Scientist: The surface this antibody Fv covers is a helix and the loop after it on the CRISPR-associated endoribonuclease Cas2.

The target sequence is: MKHFIITYDIKDDKRRSAIYKTLRNYAIPVQLSVFEACLKEENYIMLRYKLERLMRKNEDSIIFYRQCSRCEEDIIRLGASPEPFSDGIYIV

The starting design is: VH: QVQLQQSGPRLVRPSQTLSLTCAISGDSISSADQARSWIRQSPSRGLEWLGRTFPAHEGENDYAVSVKSRITVNPDTSRNQFTLQLNSVTPEDTALYYCARDKISSGDFEIWGQGTLVTVSS VL: QSALTQPASVSGSPGQSITISCTGTSSDSLDEHDVSWYQQHPDKAPKVLLYENNGRYSGVSSRFSGSKSGNTASLTISGLQAEDQADYHCSSLSYDETHVFGGGTKLTVL

Co-folded model of the target and the binder:
Amino acid sequence: MKHFIITYDIKDDKRRSAIYKTLRNYAIPVQLSVFEACLKEENYIMLRYKLERLMRKNEDSIIFYRQCSRCEEDIIRLGASPEPFSDGIYIV
Amino acid sequence: QVQLQQSGPRLVRPSQTLSLTCAISGDSISSADQARSWIRQSPSRGLEWLGRTFPAHEGENDYAVSVKSRITVNPDTSRNQFTLQLNSVTPEDTALYYCARDKISSGDFEIWGQGTLVTVSS
Amino acid sequence: QSALTQPASVSGSPGQSITISCTGTSSDSLDEHDVSWYQQHPDKAPKVLLYENNGRYSGVSSRFSGSKSGNTASLTISGLQAEDQADYHCSSLSYDETHVFGGGTKLTVL
Repeated sequence: MKHFIITYDIKDDKRRSAIYKTLRNYAIPVQLSVFEACLKEENYIMLRYKLERLMRKNEDSIIFYRQCSRCEEDIIRLGASPEPFSDGIYIV
Repeated sequence: QVQLQQSGPRLVRPSQTLSLTCAISGDSISSADQARSWIRQSPSRGLEWLGRTFPAHEGENDYAVSVKSRITVNPDTSRNQFTLQLNSVTPEDTALYYCARDKISSGDFEIWGQGTLVTVSS
Repeated sequence: QSALTQPASVSGSPGQSITISCTGTSSDSLDEHDVSWYQQHPDKAPKVLLYENNGRYSGVSSRFSGSKSGNTASLTISGLQAEDQADYHCSSLSYDETHVFGGGTKLTVL
């Protein structure tokens, strides 16, 4: 399993909505343009493929920050932030 | 060494279904970054990607807009094969059909089958 | 709808360098897509030469190189040899069509 923080900056409202919906199938929204995911290699590859088809590379930005699974315990969450994967069931 | 071997009929009547099979041998590499594609080639249209299936993702398929309503690409992982079905064919579907193994991350077609010339005519 | 534009034919003499161009469209500019290149000899299936603009597959001669600038990708063959006589195709992902190929370029070695 690979742990990612996924951030995005999408210029078009329709593209942003489509990208958000795609990310919801693979990841948990934690902030307005930030998702966290725990993905098998094959699902990571497929998510990247789907996002690349939806985005426009000259206008939009999507960043995958990979973290080791052990580094997940070191994430500090201040304020109204959900705790993804706290129940240990959400795996894609 | 990986090889793709194609089989299927070479003559199909208009309005019928074109069906081709691609068998993969020697494939020992992880399927996580692999897809299985069909591509056709004709003098008038050149090379045309038709669709793909994703062995690591049951039920996921991509299809070219021009054939999306008529095409199905199915994996058969137990036989290490995949198939093309193209419904309601017309003479414009006459072409040399290739299967290919493609790399999802880079979008290139790494290995191609030998090609099958399919003629659609009465 | 987009297609990649290639010259129909190019020619060169043994030992020369030749370049084959591949141009995208305004809606699917190649500065947004990686390009791959394929060699196809008569009556044979295409064979991948380059991926991701300039990456060579194992067994592909270093005489084949690629570049991309703006909306145009190029395949360069240096030290032209008789066996290089073939059709050459570019390909990329496409926002509109998922995958597209160029029309192909016939290389004649004089």

What touches what?

Colleague: I number each chain sequentially, marking the antibody's heavy and light chains H: and L: and leaving target residues unprefixed. The heavy chain lies along the helix from Glu42 to Arg53, where Ile45, Met46 and Tyr49 form a hydrophobic patch among charged residues. The light chain meets Arg53 and the loop residues Arg56, Lys57 and Asn58. All structures and binding outcomes here are computed predictions, not measurements. Each round alters the template, meaning the best design so far.

Scientist: The first round puts tryptophan in place of L:Tyr95, which in CDR-L3 rests against Arg56 and hydrogen-bonds to the Lys57 backbone. Does that improve recognition?

Colleague: No, predicted recognition worsens, so the template stays. Tryptophan still meets Arg56, as L:Glu32 now does, but the backbone bond is gone. That loss need not be the cause; the larger ring may simply fit less well.

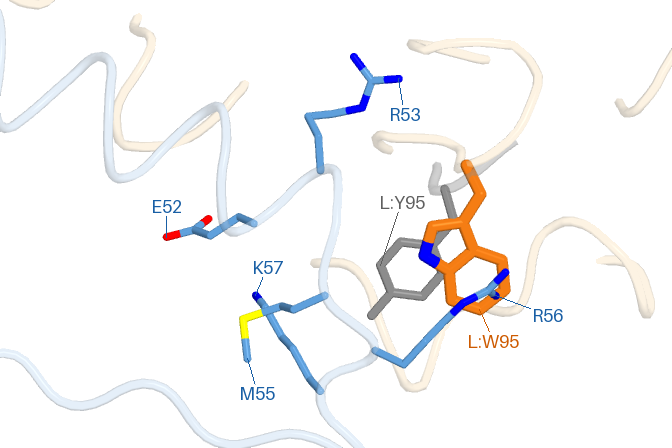
Tryptophan (orange) in place of L:Tyr95 (gray), with target residues including Arg53, Arg56 and Lys57 in blue. Dashes in these pictures mark polar contacts in a single prediction; the text follows the consensus of the predictions, so the two can differ.

Scientist: Next is leucine in place of H:Ser105, a CDR-H3 residue with no lasting target contact. Does the binder stick better?

Colleague: Yes, predicted binding improves, and this becomes the template. Leucine lies against Ile45, Arg48 and Tyr49, while L:Leu93 reaches Tyr49 and H:Asp33 eases off Ile45. It probably buries nonpolar surface that the small, polar serine leaves exposed.

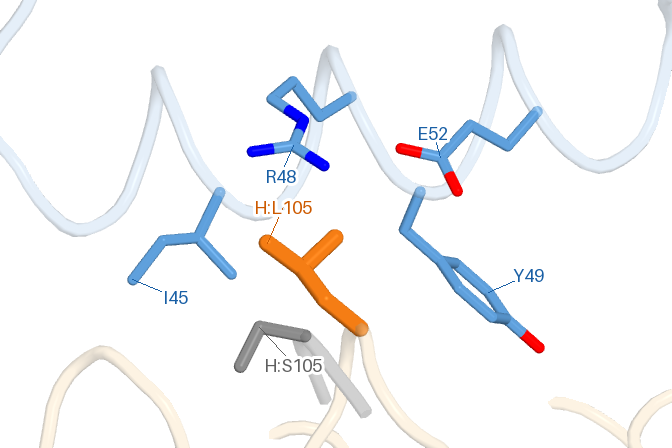
Leucine in place of H:Ser105, with target Ile45, Arg48, Tyr49 and Glu52.

Scientist: H:Arg52 in CDR-H2 only grazes Tyr49. Does lysine in its place make a weaker binder?

Colleague: Not weaker; stronger, in fact, by the prediction, and the lysine is carried forward. It settles against Tyr49, though L:Leu93 leaves that ring and hydrogen bonds disappear from L:Tyr95 to the Met55 backbone and from L:Thr98 to Arg53. Its slimmer tip may fit beside the ring better than arginine's broad guanidinium.

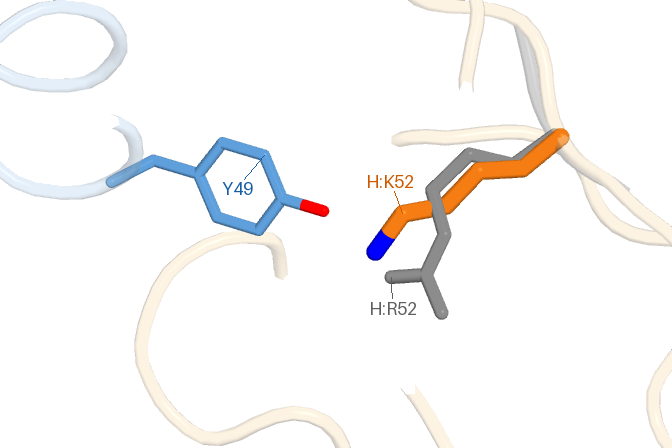
Lysine in place of H:Arg52, with target Tyr49.

Scientist: Now take leucine in place of H:Ala56, which brushes Glu42 from CDR-H2, with serine in place of H:Asp102, which has no stable contact from CDR-H3. Is this a gain-of-binding variant?

Colleague: Yes, it gains predicted binding, and both changes join the template. Leucine still only brushes Glu42, and serine finds no partner. Elsewhere H:Lys52 gains a hydrogen bond to Tyr49, and H:Glu60 comes off Met46. The benefit may be indirect, and neither change can be credited alone.

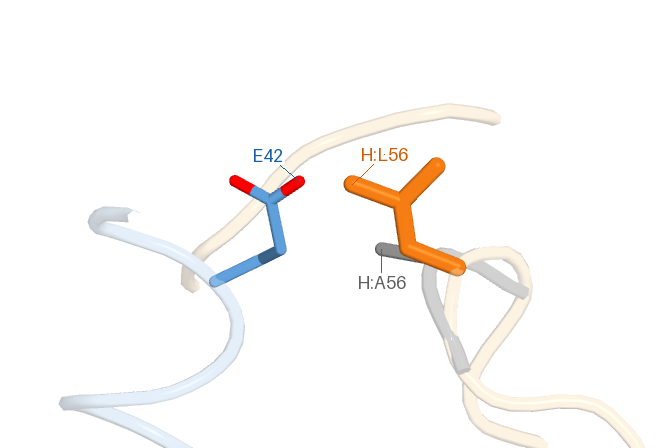
Leucine in place of H:Ala56, with target Glu42.

Scientist: H:Asp33 in CDR-H1 skims Ile45, and H:Phe54 in CDR-H2 sits on Met46 and Tyr49. Does valine in place of H:Asp33, with serine in place of H:Phe54, improve recognition?

Colleague: No, predicted recognition is far worse, and both are dropped. No reliable bound arrangement emerges, so there are no contacts to read. Taking an aromatic ring off the hydrophobic patch is a plausible cause, but the valine may contribute.

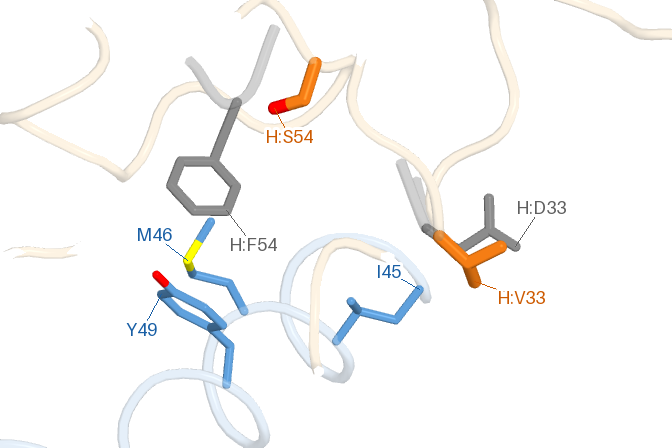
Serine in place of H:Phe54 and valine in place of H:Asp33, with target Ile45, Met46 and Tyr49.

Scientist: L:Glu32 in CDR-L1 lies against Lys57 and Asn58, hydrogen-bonding to their backbones and the Asn58 side chain. L:Glu97 in CDR-L3 has no settled contact. Does arginine in place of L:Glu32, with aspartate in place of L:Glu97, make the binder stick better?

Colleague: No, modelled binding is worse, and the template stands. Arginine touches Asn58 without those bonds and brings its positive charge near Arg56, while L:Tyr95 loses its hold on the loop. Repulsion and lost bonds are likely reasons, though the aspartate's share is unknown.

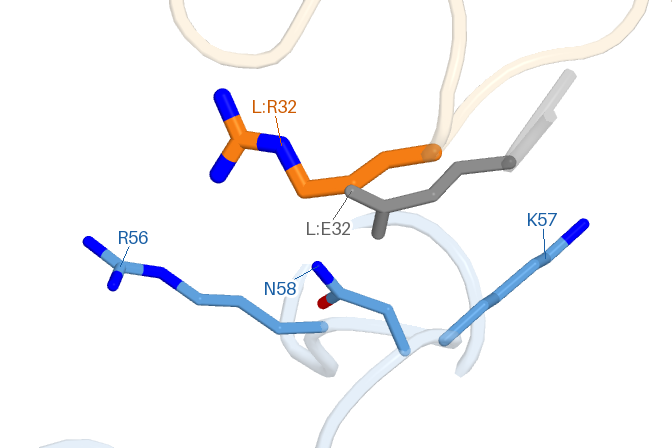
Arginine in place of L:Glu32, with target Arg56, Lys57 and Asn58.

Scientist: Does serine back in place of H:Leu105, which covers Ile45, Arg48 and Tyr49, make a weaker binder?

Colleague: Yes, a weaker one is predicted, so leucine stays. Serine scarcely reaches Ile45, and the H:His57 contact with Asn43 and an L:Glu32 bond to Asn58 go. H:Asp33 returns to Ile45 and L:Asp96 forms a salt bridge with Arg56, but these apparently cannot replace leucine's packing.

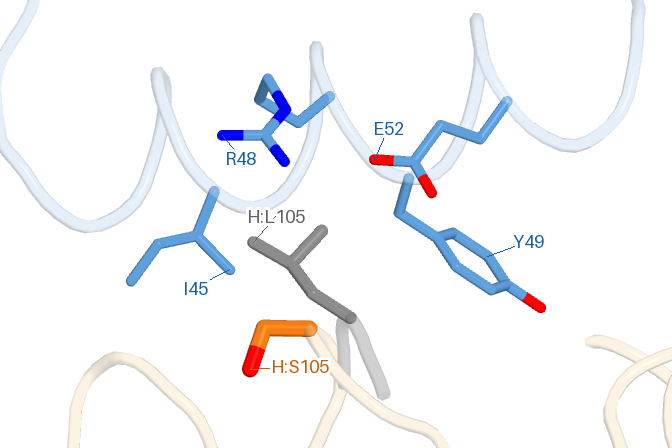
Serine in place of H:Leu105, with target Ile45, Arg48, Tyr49 and Glu52.

Scientist: H:Ala32 in CDR-H1 touches Glu42, and H:Ile104 in CDR-H3 rests on Ile45 and Tyr49. Should leucine in place of H:Ala32, with tryptophan in place of H:Ile104, count as a gain?

Colleague: No, it loses a great deal of predicted binding, and neither is kept. The antibody cannot be placed on the target with confidence. Both side chains grow, so crowding is plausible, but this round cannot say where.

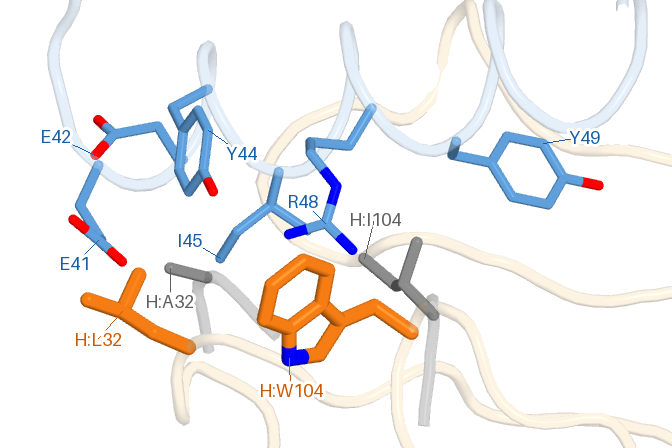
Tryptophan in place of H:Ile104 and leucine in place of H:Ala32, with target residues including Glu42, Ile45 and Tyr49.

Scientist: Does serine in place of H:Ala32, at that Glu42 contact, improve recognition?

Colleague: No; computed recognition is essentially unaffected, and alanine remains. Serine touches Glu42 just as alanine does, and its hydroxyl seems to add nothing useful.

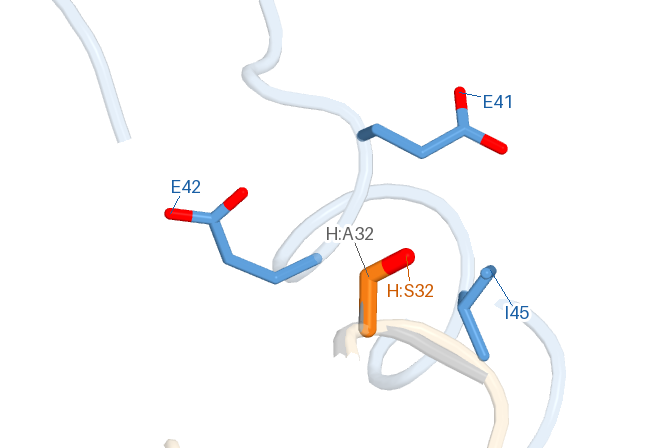
Serine in place of H:Ala32, with target Glu41, Glu42 and Ile45.

Scientist: Consider tryptophan in place of H:Phe54, the ring on Met46 and Tyr49, with tyrosine in place of L:Glu32, which bonds to Lys57 and Asn58. Does the binder stick better?

Colleague: No, predicted binding is much worse, so the template holds. Tryptophan shifts to Ile45 and Met46, and H:Lys52 and H:Asp62 also stop pressing on Tyr49. The new tyrosine meets Arg56 and Asn58 without glutamate's hydrogen bonds. Uncovering Tyr49 or losing those bonds could be responsible, despite a new salt bridge from L:Asp34 to Lys57.

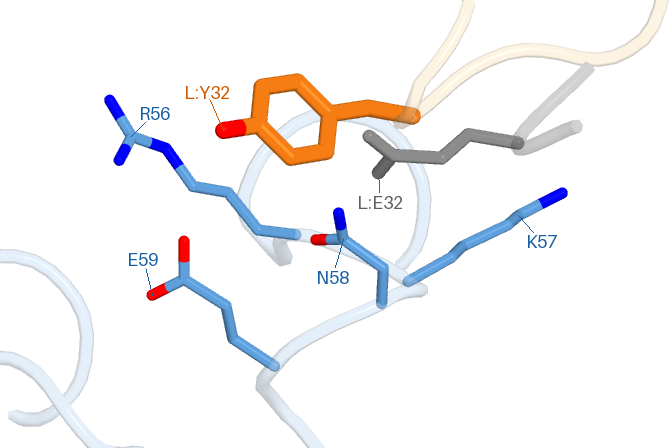
Tyrosine in place of L:Glu32, with target Arg56, Lys57, Asn58 and Glu59.

Scientist: Does glutamine in place of H:Leu105, over Ile45, Arg48 and Tyr49, weaken the binder?

Colleague: Yes, it is predicted to be weaker and is set aside. Glutamine keeps Arg48 and hydrogen-bonds to Glu52, but gives up Ile45 and Tyr49. Together with the serine result, this suggests that hydrophobic coverage matters more here than a polar bond.

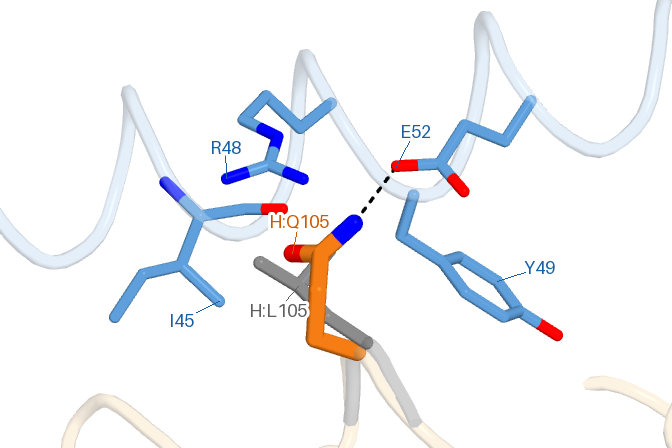
Glutamine in place of H:Leu105, with target Ile45, Arg48, Tyr49 and Glu52.

Scientist: Is threonine in place of H:Ile104, the neighbour on Ile45 and Tyr49, a gain-of-binding change?

Colleague: No, it loses modelled binding, and isoleucine stays. Threonine touches the same residues, while H:His57 trades packing on Asn43 for a hydrogen bond and H:Glu60 leans onto Met46 and Lys50. Threonine branches like isoleucine but is smaller and polar, so it probably covers the patch less well.

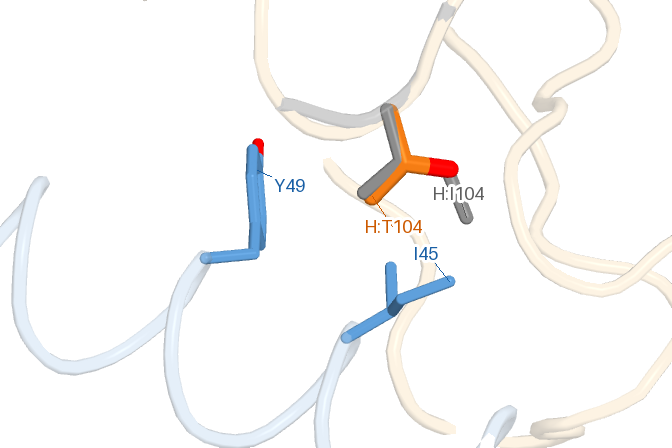
Threonine in place of H:Ile104, with target Ile45 and Tyr49.

Scientist: With the same contacts at stake, does alanine in place of H:Ile104 improve recognition?

Colleague: No, predicted recognition worsens, leaving the template unchanged. Alanine hardly reaches Ile45 or Tyr49, and H:Asp62 no longer lies against Tyr49. A methyl group seems too short to fill the space, and gains elsewhere, such as H:Ala32 on Glu41, do not compensate.

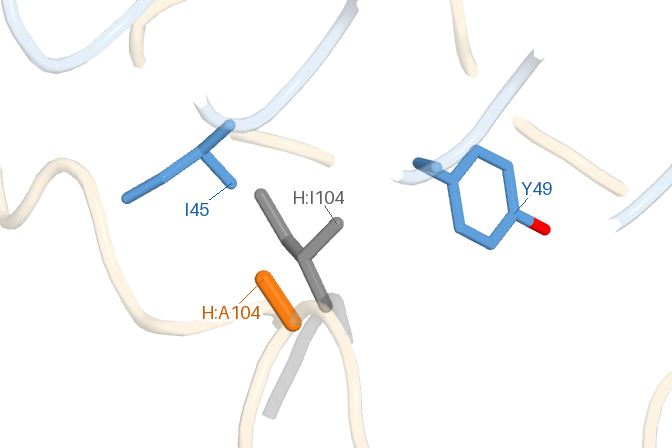
Alanine in place of H:Ile104, with target Ile45 and Tyr49.

Scientist: H:Glu60 in CDR-H2 forms a salt bridge with Lys50. Does aspartate in its place, with tryptophan in place of H:Ile104 on Ile45 and Tyr49, make the binder stick better?

Colleague: No, computed binding falls sharply, and both are discarded. Aspartate keeps the bridge and lies against Met46 and Lys50. Tryptophan meets Glu42, Ile45 and Met46 but misses Tyr49, while H:Ala32 leaves Glu42 and H:His57 loses its backbone bond there. The bulky ring may displace these loops, though it is never tested alone.

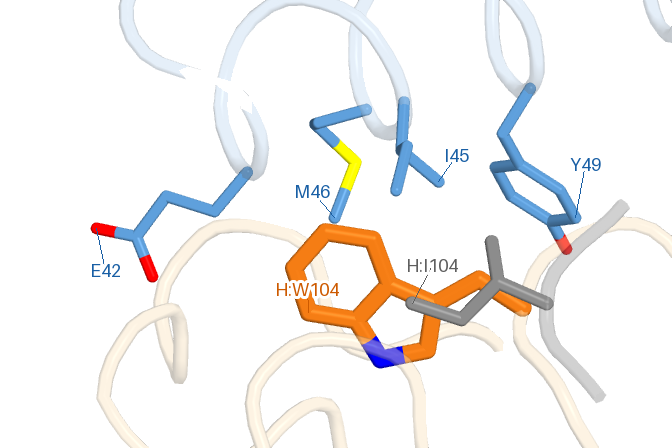
Tryptophan in place of H:Ile104, with target Glu42, Ile45, Met46 and Tyr49.

Scientist: Does leucine in place of H:Ile104, again at Ile45 and Tyr49, give a weaker binder?

Colleague: Yes, weaker in the prediction, so isoleucine is retained. Leucine touches both residues, and H:Glu60 picks up Met46, so the contacts do not explain the loss. Since the side chains are isomers, the position of the branch may matter.

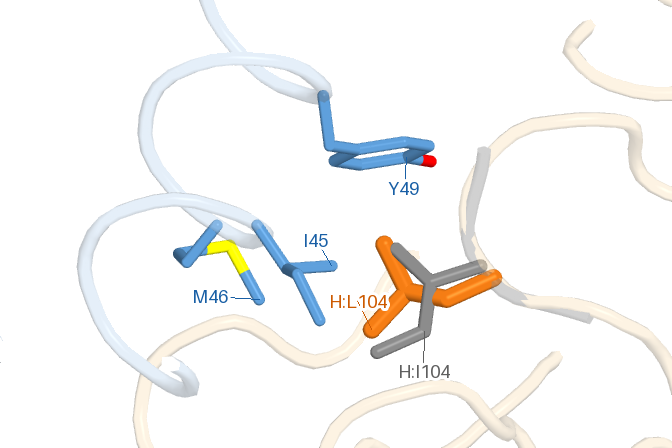
Leucine in place of H:Ile104, with target Ile45, Met46 and Tyr49.

Scientist: Is phenylalanine in place of L:Tyr95, which touches Arg56 and bonds to the Lys57 backbone, a gain?

Colleague: No, the predicted effect is neutral, and tyrosine stays. Phenylalanine lies against Arg53 and Arg56 without the bond, and other contacts shuffle, including lost packing of H:Lys52 and H:Asp62 on Tyr49. The hydroxyl looks dispensable, which points to size as tryptophan's problem at this position.

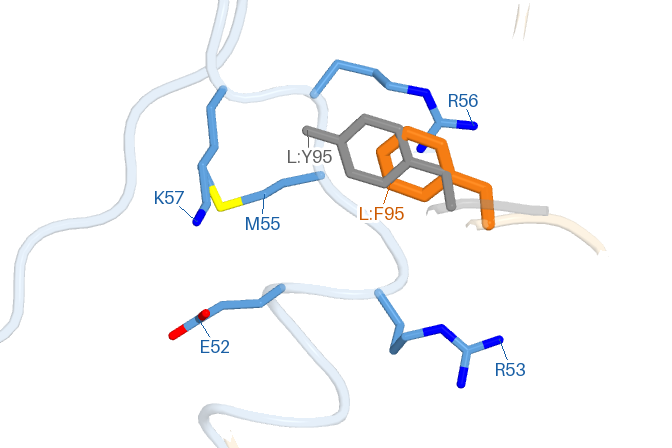
Phenylalanine in place of L:Tyr95, with target residues including Arg53, Arg56 and Lys57.

Scientist: Does methionine in place of H:Ala32, beside Glu42, improve recognition?

Colleague: No; predicted recognition is about the same, and the template keeps alanine. Methionine reaches Glu41 as well as Glu42, but a nonpolar chain probably earns little against this acidic edge.

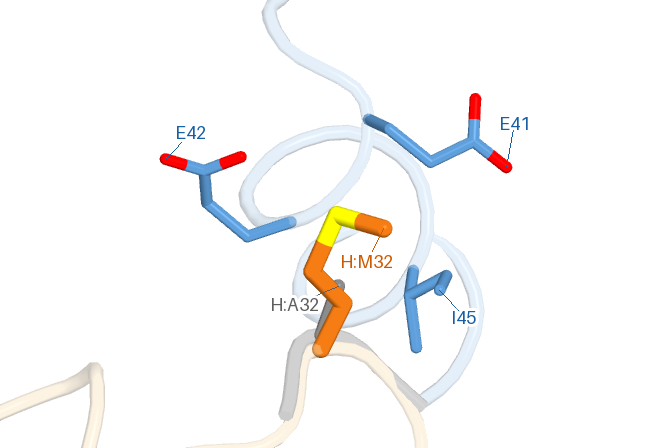
Methionine in place of H:Ala32, with target Glu41, Glu42 and Ile45.

Scientist: L:Ser94 in CDR-L3 makes glancing contact with Arg53. Does threonine in its place make the binder stick better?

Colleague: No, modelled binding stays roughly where it is, and serine remains. Threonine's backbone hydrogen-bonds to Arg53, and H:Ala32 gains Glu41. The new bond may merely replace one with water.

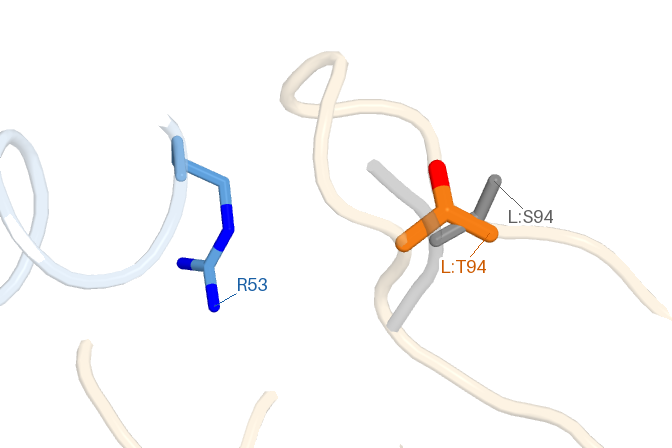
Threonine in place of L:Ser94, with target Arg53.

Scientist: Which design ranks best overall?

Colleague: The template from the fourth round, with leucine in place of H:Ser105, lysine in place of H:Arg52, leucine in place of H:Ala56 and serine in place of H:Asp102. Its predicted binding is far better than the starting design's, and its interface is modelled with confidence.

Its sequence is: VH: QVQLQQSGPRLVRPSQTLSLTCAISGDSISSADQARSWIRQSPSRGLEWLGKTFPLHEGENDYAVSVKSRITVNPDTSRNQFTLQLNSVTPEDTALYYCARSKILSGDFEIWGQGTLVTVSS VL: QSALTQPASVSGSPGQSITISCTGTSSDSLDEHDVSWYQQHPDKAPKVLLYENNGRYSGVSSRFSGSKSGNTASLTISGLQAEDQADYHCSSLSYDETHVFGGGTKLTVL

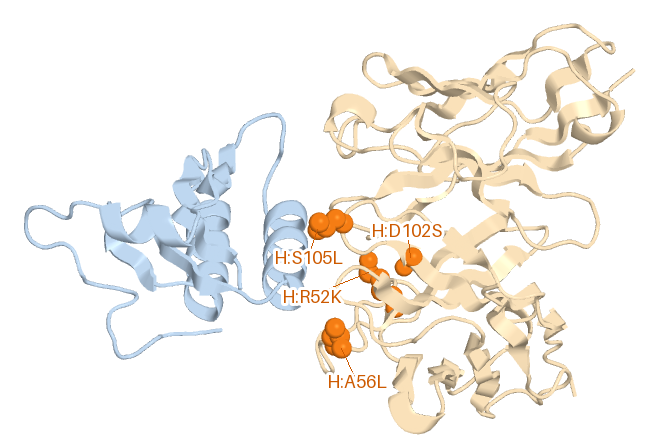
The whole final complex, with the target pale blue, the binder pale orange and side chains that differ from the start as orange spheres.

Scientist: So what does this target want from a binder?

Colleague: The predictions favor closely fitted hydrophobic cover over Ile45, Met46 and Tyr49. H:Leu105 outranks polar serine and glutamine, and H:Ile104 outranks smaller residues and even leucine. H:Phe54 completes that cover, though its replacements come only in pairs of changes. Beside Tyr49, H:Lys52 is preferred to arginine, and both it and the framework residue H:Asp62 hydrogen-bond to that tyrosine.

Around this core, the best model has polar partners: H:His57 for the Glu42 backbone, H:Glu60 for Lys50, L:Thr98 for Arg53, and acidic L:Glu32 for Lys57 and Asn58. Against Arg56, either L:Tyr95 or phenylalanine serves, while H:Ala32 accepts serine or methionine without benefit.

The predictions argue against small or polar replacements for H:Ile104 and H:Leu105, and against tryptophan in place of L:Tyr95. Less certainly, because the changes are paired, they disfavor tryptophan on the hydrophobic patch and positive charge facing the basic loop. They reward a good fit on the patch more than extra contacts at its rim.